Antibody mutations and predicted binding to a THAP4-like beta-barrel protein

The target was a THAP4-like heme-binding beta-barrel domain-containing protein from leaf beetles (Chrysomelidae), and the sequence used may represent a single domain. The site comprised several strands in its C-terminal half and the neighbouring loops.

Target sequence: MASKTTKIADVVKPLSWLLGTWKSINACSVFPTMKEPVKYHELLTFSSIGDPFLIYNSLTWDEKNTKYMHVEGGHLRIMEDGCSVTLLTSQNFGICSVEDGKLENNSIQVDATIISHSKFCPKKVCGIRRCFCLNKEGKLEYKMCLQTEEVPLTEHLVVCYEKLNAKNKKKKC

Starting antibody Fv: VH: QVQLVQSGAEVKKPGSSVKVSCKASGYDFNSNDLSWVRQAPGQGLEWIGGINPRNGLKNYNAKFQGRVTITVDKSTTTAYMELSSLRSEDTAVYFCARISFSFTPKGMDVWGQGTTVTVSS VL: DIQMTQSPSSLSASVGDRVTITCKASQSISSYLAWYQQKPGKAPKFLIYAASNRASGVPDRFSGSGSGTDFTLTISSLQPEDFATYFCQQYRSYPMTFGQGTKLEIK

The predicted pose of the binder on its target:
Amino acid sequence: MASKTTKIADVVKPLSWLLGTWKSINACSVFPTMKEPVKYHELLTFSSIGDPFLIYNSLTWDEKNTKYMHVEGGHLRIMEDGCSVTLLTSQNFGICSVEDGKLENNSIQVDATIISHSKFCPKKVCGIRRCFCLNKEGKLEYKMCLQTEEVPLTEHLVVCYEKLNAKNKKKKC
Amino acid sequence: QVQLVQSGAEVKKPGSSVKVSCKASGYDFNSNDLSWVRQAPGQGLEWIGGINPRNGLKNYNAKFQGRVTITVDKSTTTAYMELSSLRSEDTAVYFCARISFSFTPKGMDVWGQGTTVTVSS
Amino acid sequence: DIQMTQSPSSLSASVGDRVTITCKASQSISSYLAWYQQKPGKAPKFLIYAASNRASGVPDRFSGSGSGTDFTLTISSLQPEDFATYFCQQYRSYPMTFGQGTKLEIK
Repeated sequence: MASKTTKIADVVKPLSWLLGTWKSINACSVFPTMKEPVKYHELLTFSSIGDPFLIYNSLTWDEKNTKYMHVEGGHLRIMEDGCSVTLLTSQNFGICSVEDGKLENNSIQVDATIISHSKFCPKKVCGIRRCFCLNKEGKLEYKMCLQTEEVPLTEHLVVCYEKLNAKNKKKKC
Repeated sequence: QVQLVQSGAEVKKPGSSVKVSCKASGYDFNSNDLSWVRQAPGQGLEWIGGINPRNGLKNYNAKFQGRVTITVDKSTTTAYMELSSLRSEDTAVYFCARISFSFTPKGMDVWGQGTTVTVSS
Repeated sequence: DIQMTQSPSSLSASVGDRVTITCKASQSISSYLAWYQQKPGKAPKFLIYAASNRASGVPDRFSGSGSGTDFTLTISSLQPEDFATYFCQQYRSYPMTFGQGTKLEIK
């Protein structure tokens, strides 16, 4: 049955629906410069240590589970207004970003307001948008949009996750 | 109801500048990008540029680079397009348009009514 | 820049006719294509996105197809309100570009 409590700071309680480990059911990478869509696997974790933020980690690997592809980590914060959010993150492809946006119900949208590139970043990324949404079936839906110098902002990652160790799959919310 | 309302018609002399406003209402202004598109008399549509209101990121058609400035004012939910060094071929109707689907942008789903700019001696 | 070429440039048809308008891209745009309808003195109206998906409120008689470089807008049974100019637009690459338009006139 459902766990009774999670130790989280009061300010991040509006984000508590994200807490846990999410395994991709269907994860797809697309982009206009790609010859064809690429399927992959992802483990996405939002966790708390009791501080006024969630720890964000994303680990992906190829469809055959032979190598890692994208690794990203950072922090998700929410303001006292209960709706203004910031995702601070860095990626193994050499990008760091500050992404600001809004929580509305069980949906988050952020756009990068600062993007920094390391020397080994192979491509200039001009824009990042992320959307996380909990659907009616209790699955997490994620879209990440990417903008480059040549390509207008458009979808790049499309993922649906189920929560690992979810006890409430047949229980109405 | 989602709506984009633009400023009124302008008559300008060559070499001057014009600034067109686009007031957005009925949605979260920061959730969607805005584009500017023009249409010369009897002609097709031409993309000028766009802006993300949340972060101020702008893109311009190279044809207008150096003559166009696109800005937003979040407090009034208004976008602006300023075109300088006007020429007679800049005579057109100027539209602002909202980029559809705040999560996955796919074309321009809501358009302003258009602002006629006439450039003549 | 990706050029978008529409054909025909104009077309005469009667109410009830089936109409087909084509749009060709100078290079592959996958399915990053939208269609718009514009009546005289009015702003364009969003019809189709992603080559084949109808925008909200667009009647079932409008359909889009194609991928790569060749795209088609079809109106299965023309209504009086469908006489307008139609534009395709690619959003695969900057700058976003439009076709020259196809004017659909009453016969």

All structures were modelled rather than measured, so every effect on binding is a prediction. Numbering runs sequentially along each chain, and antibody residues are labelled VH or VL. Each round mutated the best design so far, called the reference.

(1) Leucine in place of VH Ser31, with threonine in place of VL Arg92, greatly impaired predicted binding. The serine backbone, in CDR-H1, had hydrogen-bonded to target Gln109. The arginine, in CDR-L3, had rested against target Pro32 and bonded to its backbone. The variant could not be placed reliably, leaving the cause unclear, and the starting design remained the reference.

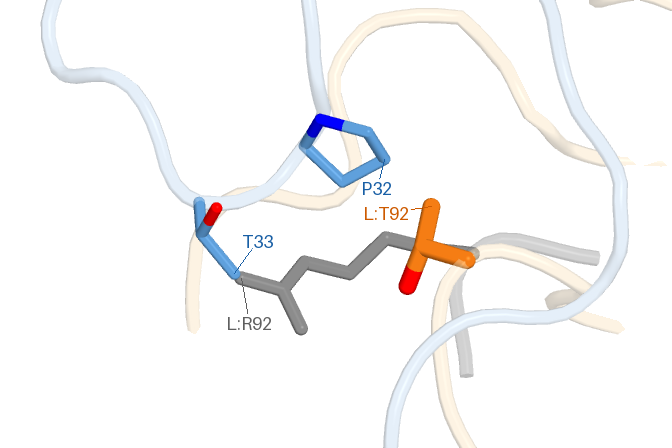
Threonine (orange) in place of VL Arg92 (gray), with target Pro32 and Thr33 (blue). Each close-up shows one of several predicted models, with close polar atoms joined by dashes; the text counts only contacts that most of the models share.

(2) With asparagine in place of VH Asp28 and tryptophan in place of VH Asn55, computed affinity declined sharply. VH Asp28 had only grazed target Lys102, whereas VH Asn55, in CDR-H2, had bonded to the target Ala112 backbone and lain against Thr113. A bulky indole may not fit there, but no dependable binding geometry emerged to confirm this. Both mutations were discarded.

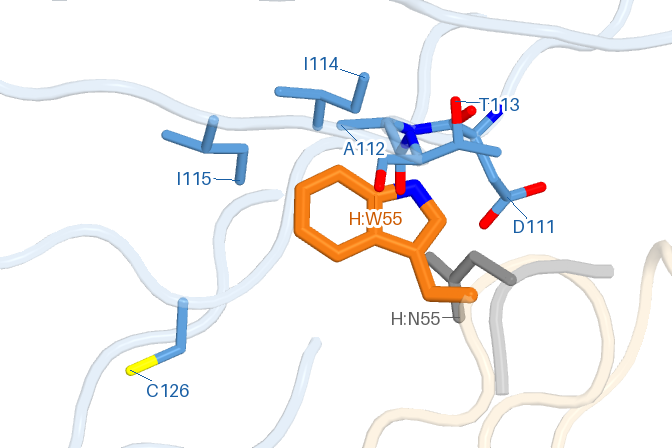
Tryptophan in place of VH Asn55, overlaid on the earlier pose, with target Asp111 to Ile115 and Cys126.

(3) Threonine in place of VH Asn30 and leucine in place of VL Met96 improved modelled binding. VH position 30 made no stable target contact in either form. The shorter leucine eased away from target Pro152, while nearby VL Tyr94 gained packing against target Glu150. The benefit may therefore have been indirect, and neither mutation could be credited alone. Both entered the reference.

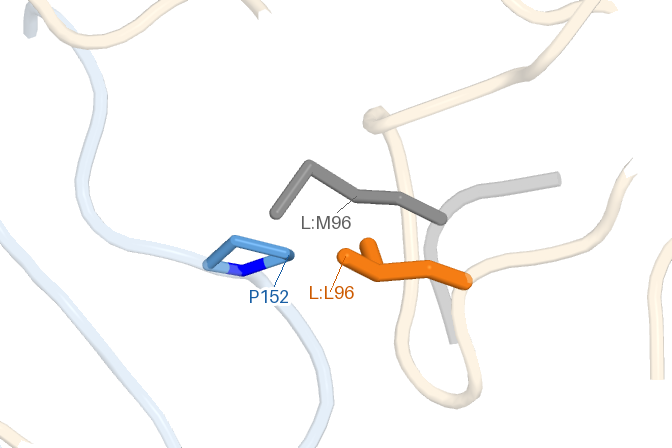
Leucine in place of VL Met96, with target Pro152.

(4) Glutamate in place of VH Asn32, with glycine in place of VH Ser102, strengthened predicted binding. VH position 32 had no lasting contact before or after. In CDR-H3, the serine had merely brushed target Arg129, but the glycine formed a backbone-to-backbone hydrogen bond with target Leu153, perhaps because removing the side chain allowed a closer approach. VH Asn55 and VH Asn59 gained bonds to the backbones of target Cys126 and Glu149, respectively. Some contacts lapsed, including a salt bridge from VH Asp28 to target Lys102. Both mutations were carried forward.

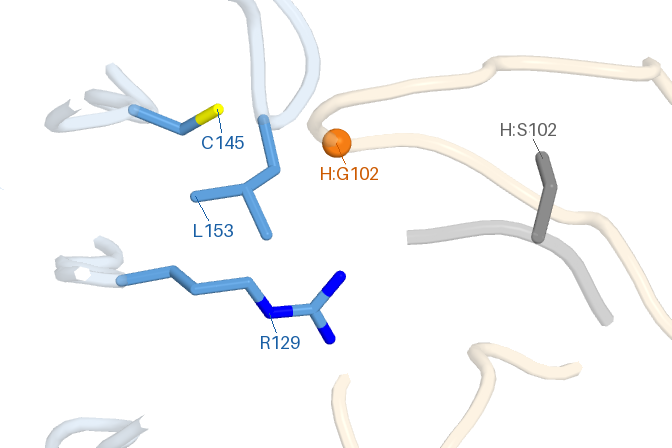
Glycine in place of VH Ser102, with the old binder overlaid on the new pose beside target Arg129, Cys145 and Leu153.

(5) For the variant with serine in place of VH Asn52 and glycine in place of VH Ile99, computed affinity fell steeply. The asparagine had hydrogen-bonded to target Gln147; the serine bonded to target Asp111 instead, and the antibody sat differently. VH position 99 had no stable target contact, although glycine may have loosened CDR-H3. Neither mutation was kept.

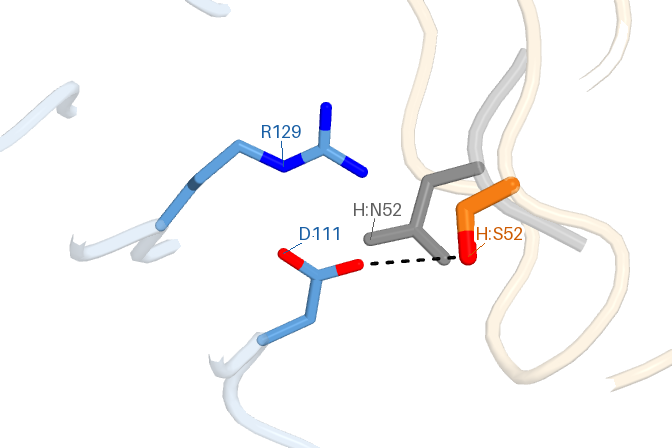
Serine in place of VH Asn52, with the old binder overlaid on the new pose beside target Asp111 and Arg129.

(6) Methionine in place of VH Phe101 and tryptophan in place of VH Phe103 left modelled binding about the same. Methionine preserved the hydrophobic packing against target Pro152 and Leu153. Tryptophan still met target Lys143 and Cys145, but exchanged Arg129, Arg130 and Cys131 for Glu155, Leu157 and Val158. Gains and losses apparently balanced, and the reference was unchanged.

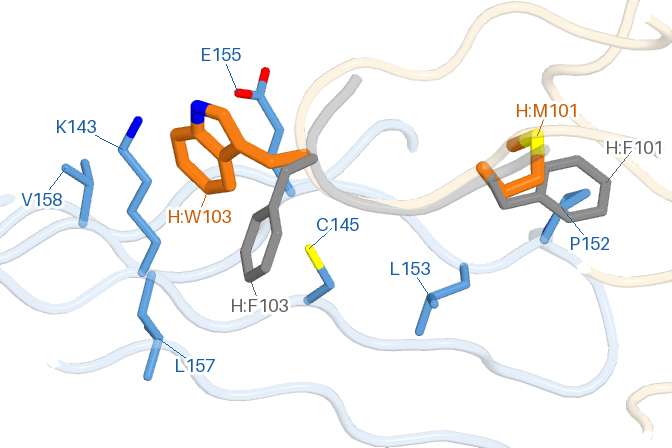
Tryptophan in place of VH Phe103 and methionine in place of VH Phe101, with target Lys143, Cys145, Pro152, Leu153 and Glu155.

(7) Arginine in place of VH Asn52, with valine in place of VH Phe101, impaired predicted binding. Arginine retained the bond to target Gln147 but brought positive charge close to target Arg129. The smaller valine held target Leu153 and lost Pro152. Either repulsion or reduced packing could explain the decline, and the pair was dropped.

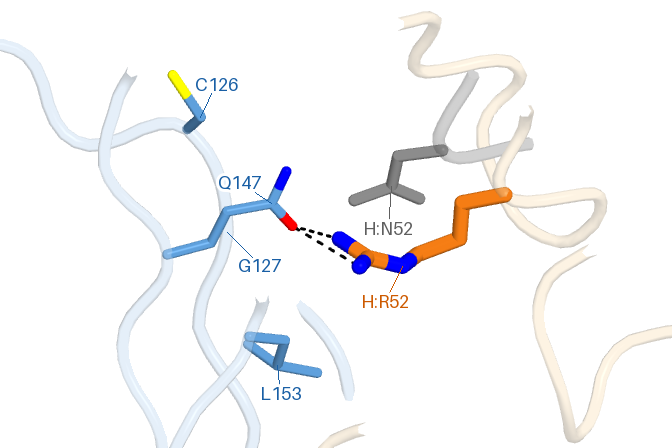
Arginine in place of VH Asn52, with target Cys126, Gly127, Gln147 and Leu153.

(8) With serine in place of VH Gly102, computed affinity declined greatly. The backbone bond to target Leu153 disappeared, the antibody shifted, and CDR-H2 lost its bonds to target Cys126 and Glu149. This reversion isolated the glycine's value and suggested that even a small side chain obstructed the backbone pairing. Glycine was retained.

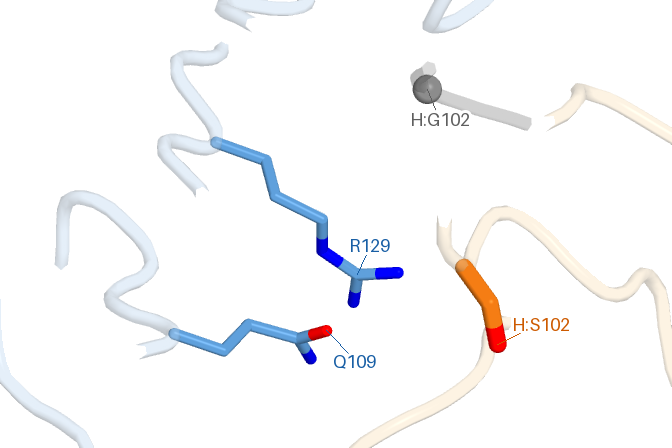
Serine in place of VH Gly102, with the old binder overlaid on the new pose beside target Gln109 and Arg129.

(9) Glutamate in place of VH Asn59 and tyrosine in place of VH Phe101 worsened modelled binding. The bond to the target Glu149 backbone was lost, plausibly because a carboxylate cannot donate a hydrogen bond as an amide does. Tyrosine stayed against target Leu153 but, like valine, lost Pro152. The two effects could not be separated, and neither mutation was adopted.

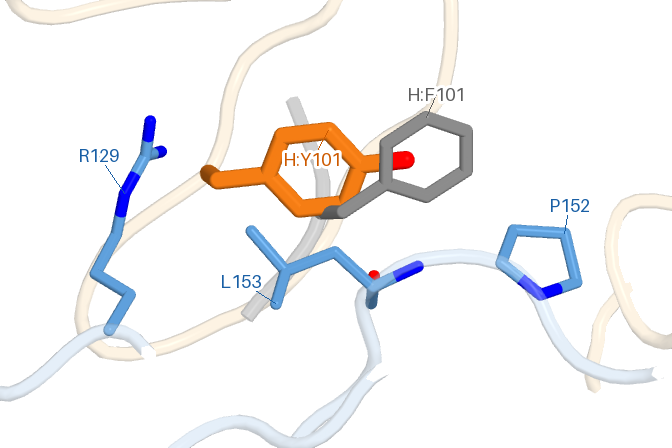
Tyrosine in place of VH Phe101, with the old binder overlaid on the new pose beside target Arg129, Pro152 and Leu153.

(10) Aspartate in place of VH Ser31, with valine in place of VL Arg92, scarcely moved predicted binding. Their hydrogen bonds to target Arg129 and the Pro32 backbone, respectively, were lost. Valine still packed against that proline, however, and VH Phe103 gained contact with target Gln109. Those bonds thus appeared dispensable in this combination. The reference stood.

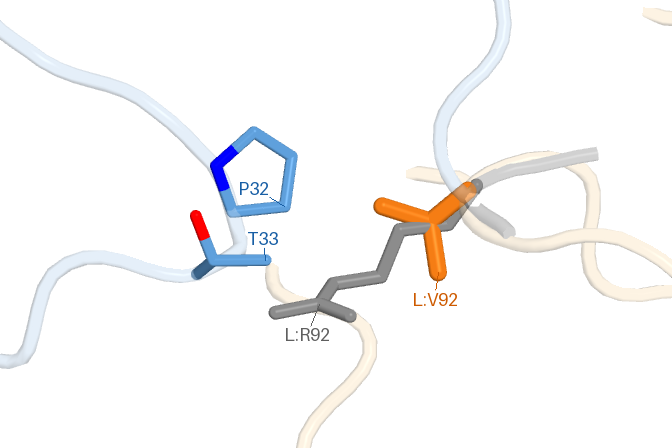
Valine in place of VL Arg92, with target Pro32 and Thr33.

(11) For the variant with isoleucine in place of VH Leu34 and serine in place of VH Gly102, computed affinity dropped sharply. Neither residue at VH position 34 engaged the target steadily. The bond to target Leu153 broke and the antibody shifted, as in round 8, so serine alone could account for the loss. The variant was set aside.

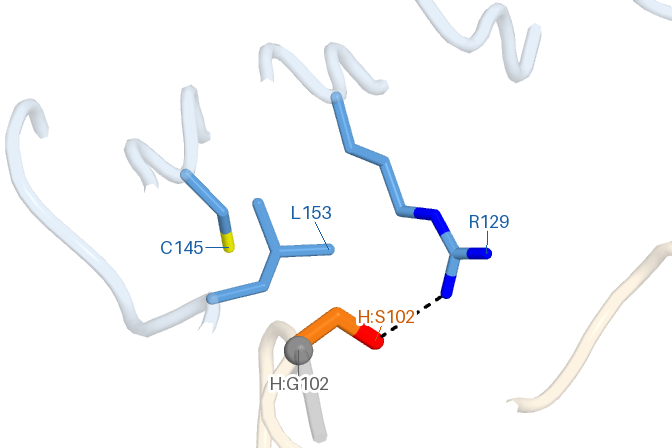
Serine in place of VH Gly102, with target Arg129, Cys145 and Leu153.

(12) Arginine in place of VL Tyr94 made modelled binding much weaker. This CDR-L3 tyrosine had lain along target Glu150, Val151 and Pro152. Arginine kept the backbone pairing with target Glu150 and added bonds to the backbones of Thr148, Glu149 and Val151, yet packed only against Pro152. Hydrogen bonds from a flexible, charged side chain seemed a poor substitute for the ring's broad contact. Tyrosine stayed.

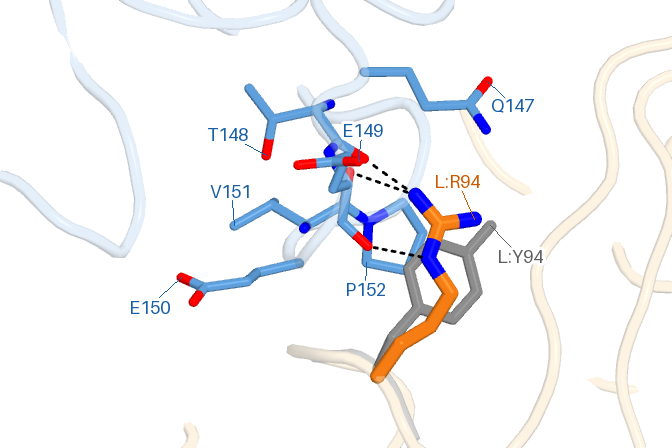
Arginine in place of VL Tyr94, with target Gln147 to Pro152.

(13) Arginine in place of VH Asn59, with tryptophan in place of VL Tyr94, impaired predicted binding. Arginine leaned on target Glu149 without the former backbone bond. Tryptophan preserved contact with target Glu150 and Pro152 but lost Val151. The decline was milder than in round 12, consistent with a preference for an aromatic ring, though either mutation could have caused it. Both were discarded.

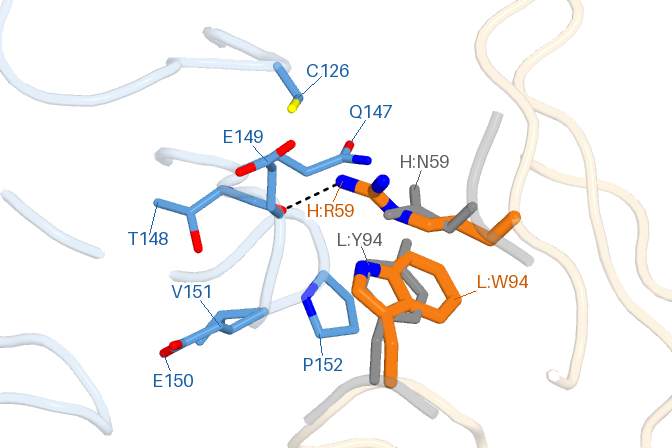
Tryptophan in place of VL Tyr94 and arginine in place of VH Asn59, with target Cys126 and Gln147 to Pro152.

(14) With proline in place of VH Ser31 and aspartate in place of VL Ser93, computed affinity fell greatly. Proline retained the backbone bond to target Arg129, and VL position 93 remained in glancing contact near target Glu150. VL Tyr94 lost its packing on that glutamate, and VH Asn59 lost its bond to target Glu149. Charge repulsion or a stiffened CDR-H1 may have contributed, but the contacts did not settle the cause. The reference was retained.

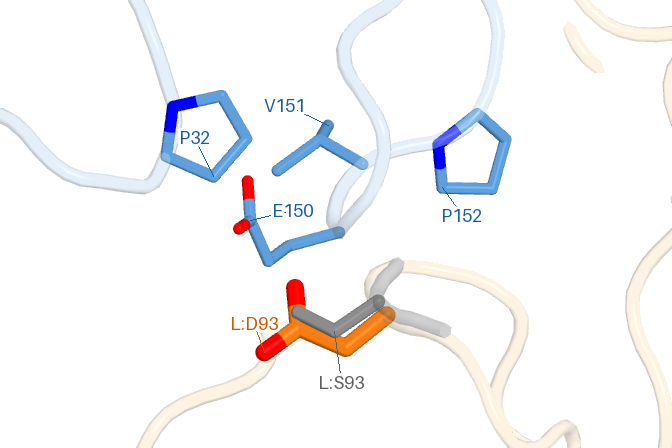
Aspartate in place of VL Ser93, with target Pro32, Glu150, Val151 and Pro152.

(15) Phenylalanine in place of VH Leu57 improved modelled binding. The leucine, in CDR-H2, had packed against target Cys126; the ring kept that contact and also reached target Glu149. The larger, flat side chain probably covered more surface without disturbing its neighbours. This variant became the reference.

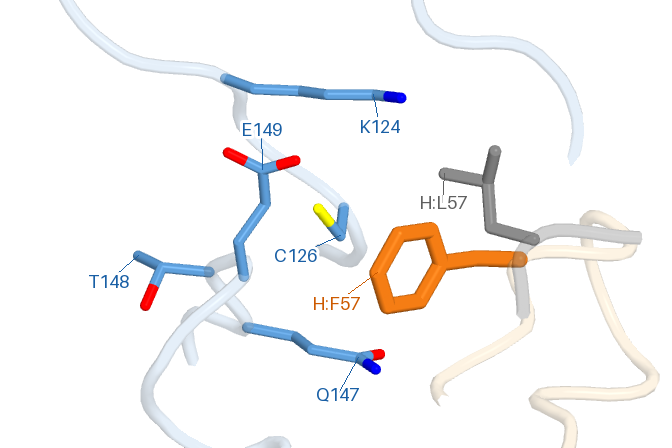
Phenylalanine in place of VH Leu57, with target Lys124, Cys126 and Gln147 to Glu149.

(16) Isoleucine in place of VH Asn52 severely impaired predicted binding. Its nonpolar side chain could not hydrogen-bond to target Gln147 and only skimmed that residue and Cys126. VH Ser31 also lost its bond to target Arg129. Together with rounds 5 and 7, this suggested a need for a neutral polar group able to reach the glutamine. Asparagine was kept.

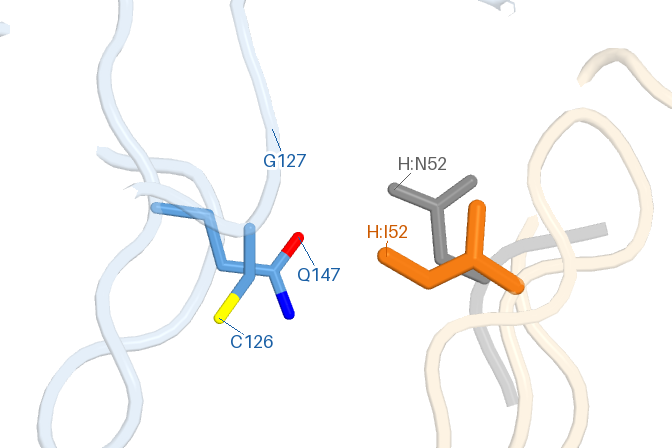
Isoleucine in place of VH Asn52, with target Cys126, Gly127 and Gln147.

The best design overall came from round 15 and carried VH Thr30, Glu32, Phe57 and Gly102, plus VL Leu96. It was predicted to bind far better than the starting antibody, and its interface was modelled with confidence.

Final sequences: VH: QVQLVQSGAEVKKPGSSVKVSCKASGYDFTSEDLSWVRQAPGQGLEWIGGINPRNGFKNYNAKFQGRVTITVDKSTTTAYMELSSLRSEDTAVYFCARISFGFTPKGMDVWGQGTTVTVSS VL: DIQMTQSPSSLSASVGDRVTITCKASQSISSYLAWYQQKPGKAPKFLIYAASNRASGVPDRFSGSGSGTDFTLTISSLQPEDFATYFCQQYRSYPLTFGQGTKLEIK

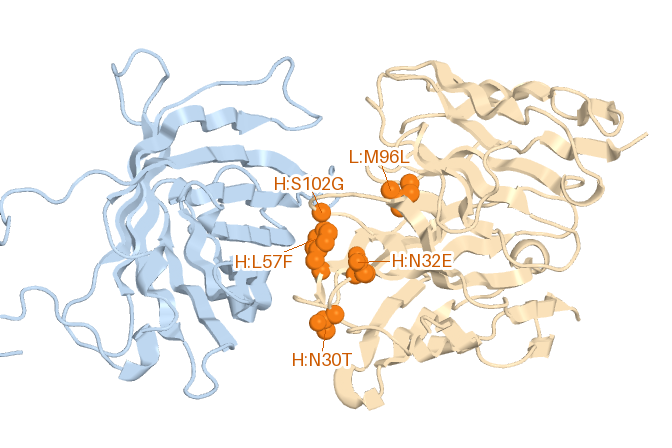
The final complex, with the target pale blue, the antibody pale orange and side chains differing from the start as orange spheres.

The predictions favoured a binder that fitted closely along target Gln147 to Leu153 and bonded to its backbone. Single mutations supported glycine at VH 102 for pairing with target Leu153, asparagine at VH 52 for target Gln147, phenylalanine at VH 57 across target Cys126 and Glu149, and tyrosine at VL 94 along target Glu150 to Pro152.

Paired mutations pointed less firmly to an amide at VH 59, a hydrophobic side chain at VH 101 spanning target Pro152 and Leu153, and a large aromatic at VH 103 over the target strands around Cys145. Further contacts came from the VH Arg54 salt bridge to target Asp111, the VH Asn55 bond to target Cys126, and VL Arg92 against target Pro32.

The predictions disfavoured even a small serine side chain at VH 102, a nonpolar residue at VH 52, and trading aromatic packing for extra hydrogen bonds at VL 94. More tentatively, they argued against bulk at VH 55 and against adding like charges beside target Arg129 or Glu150.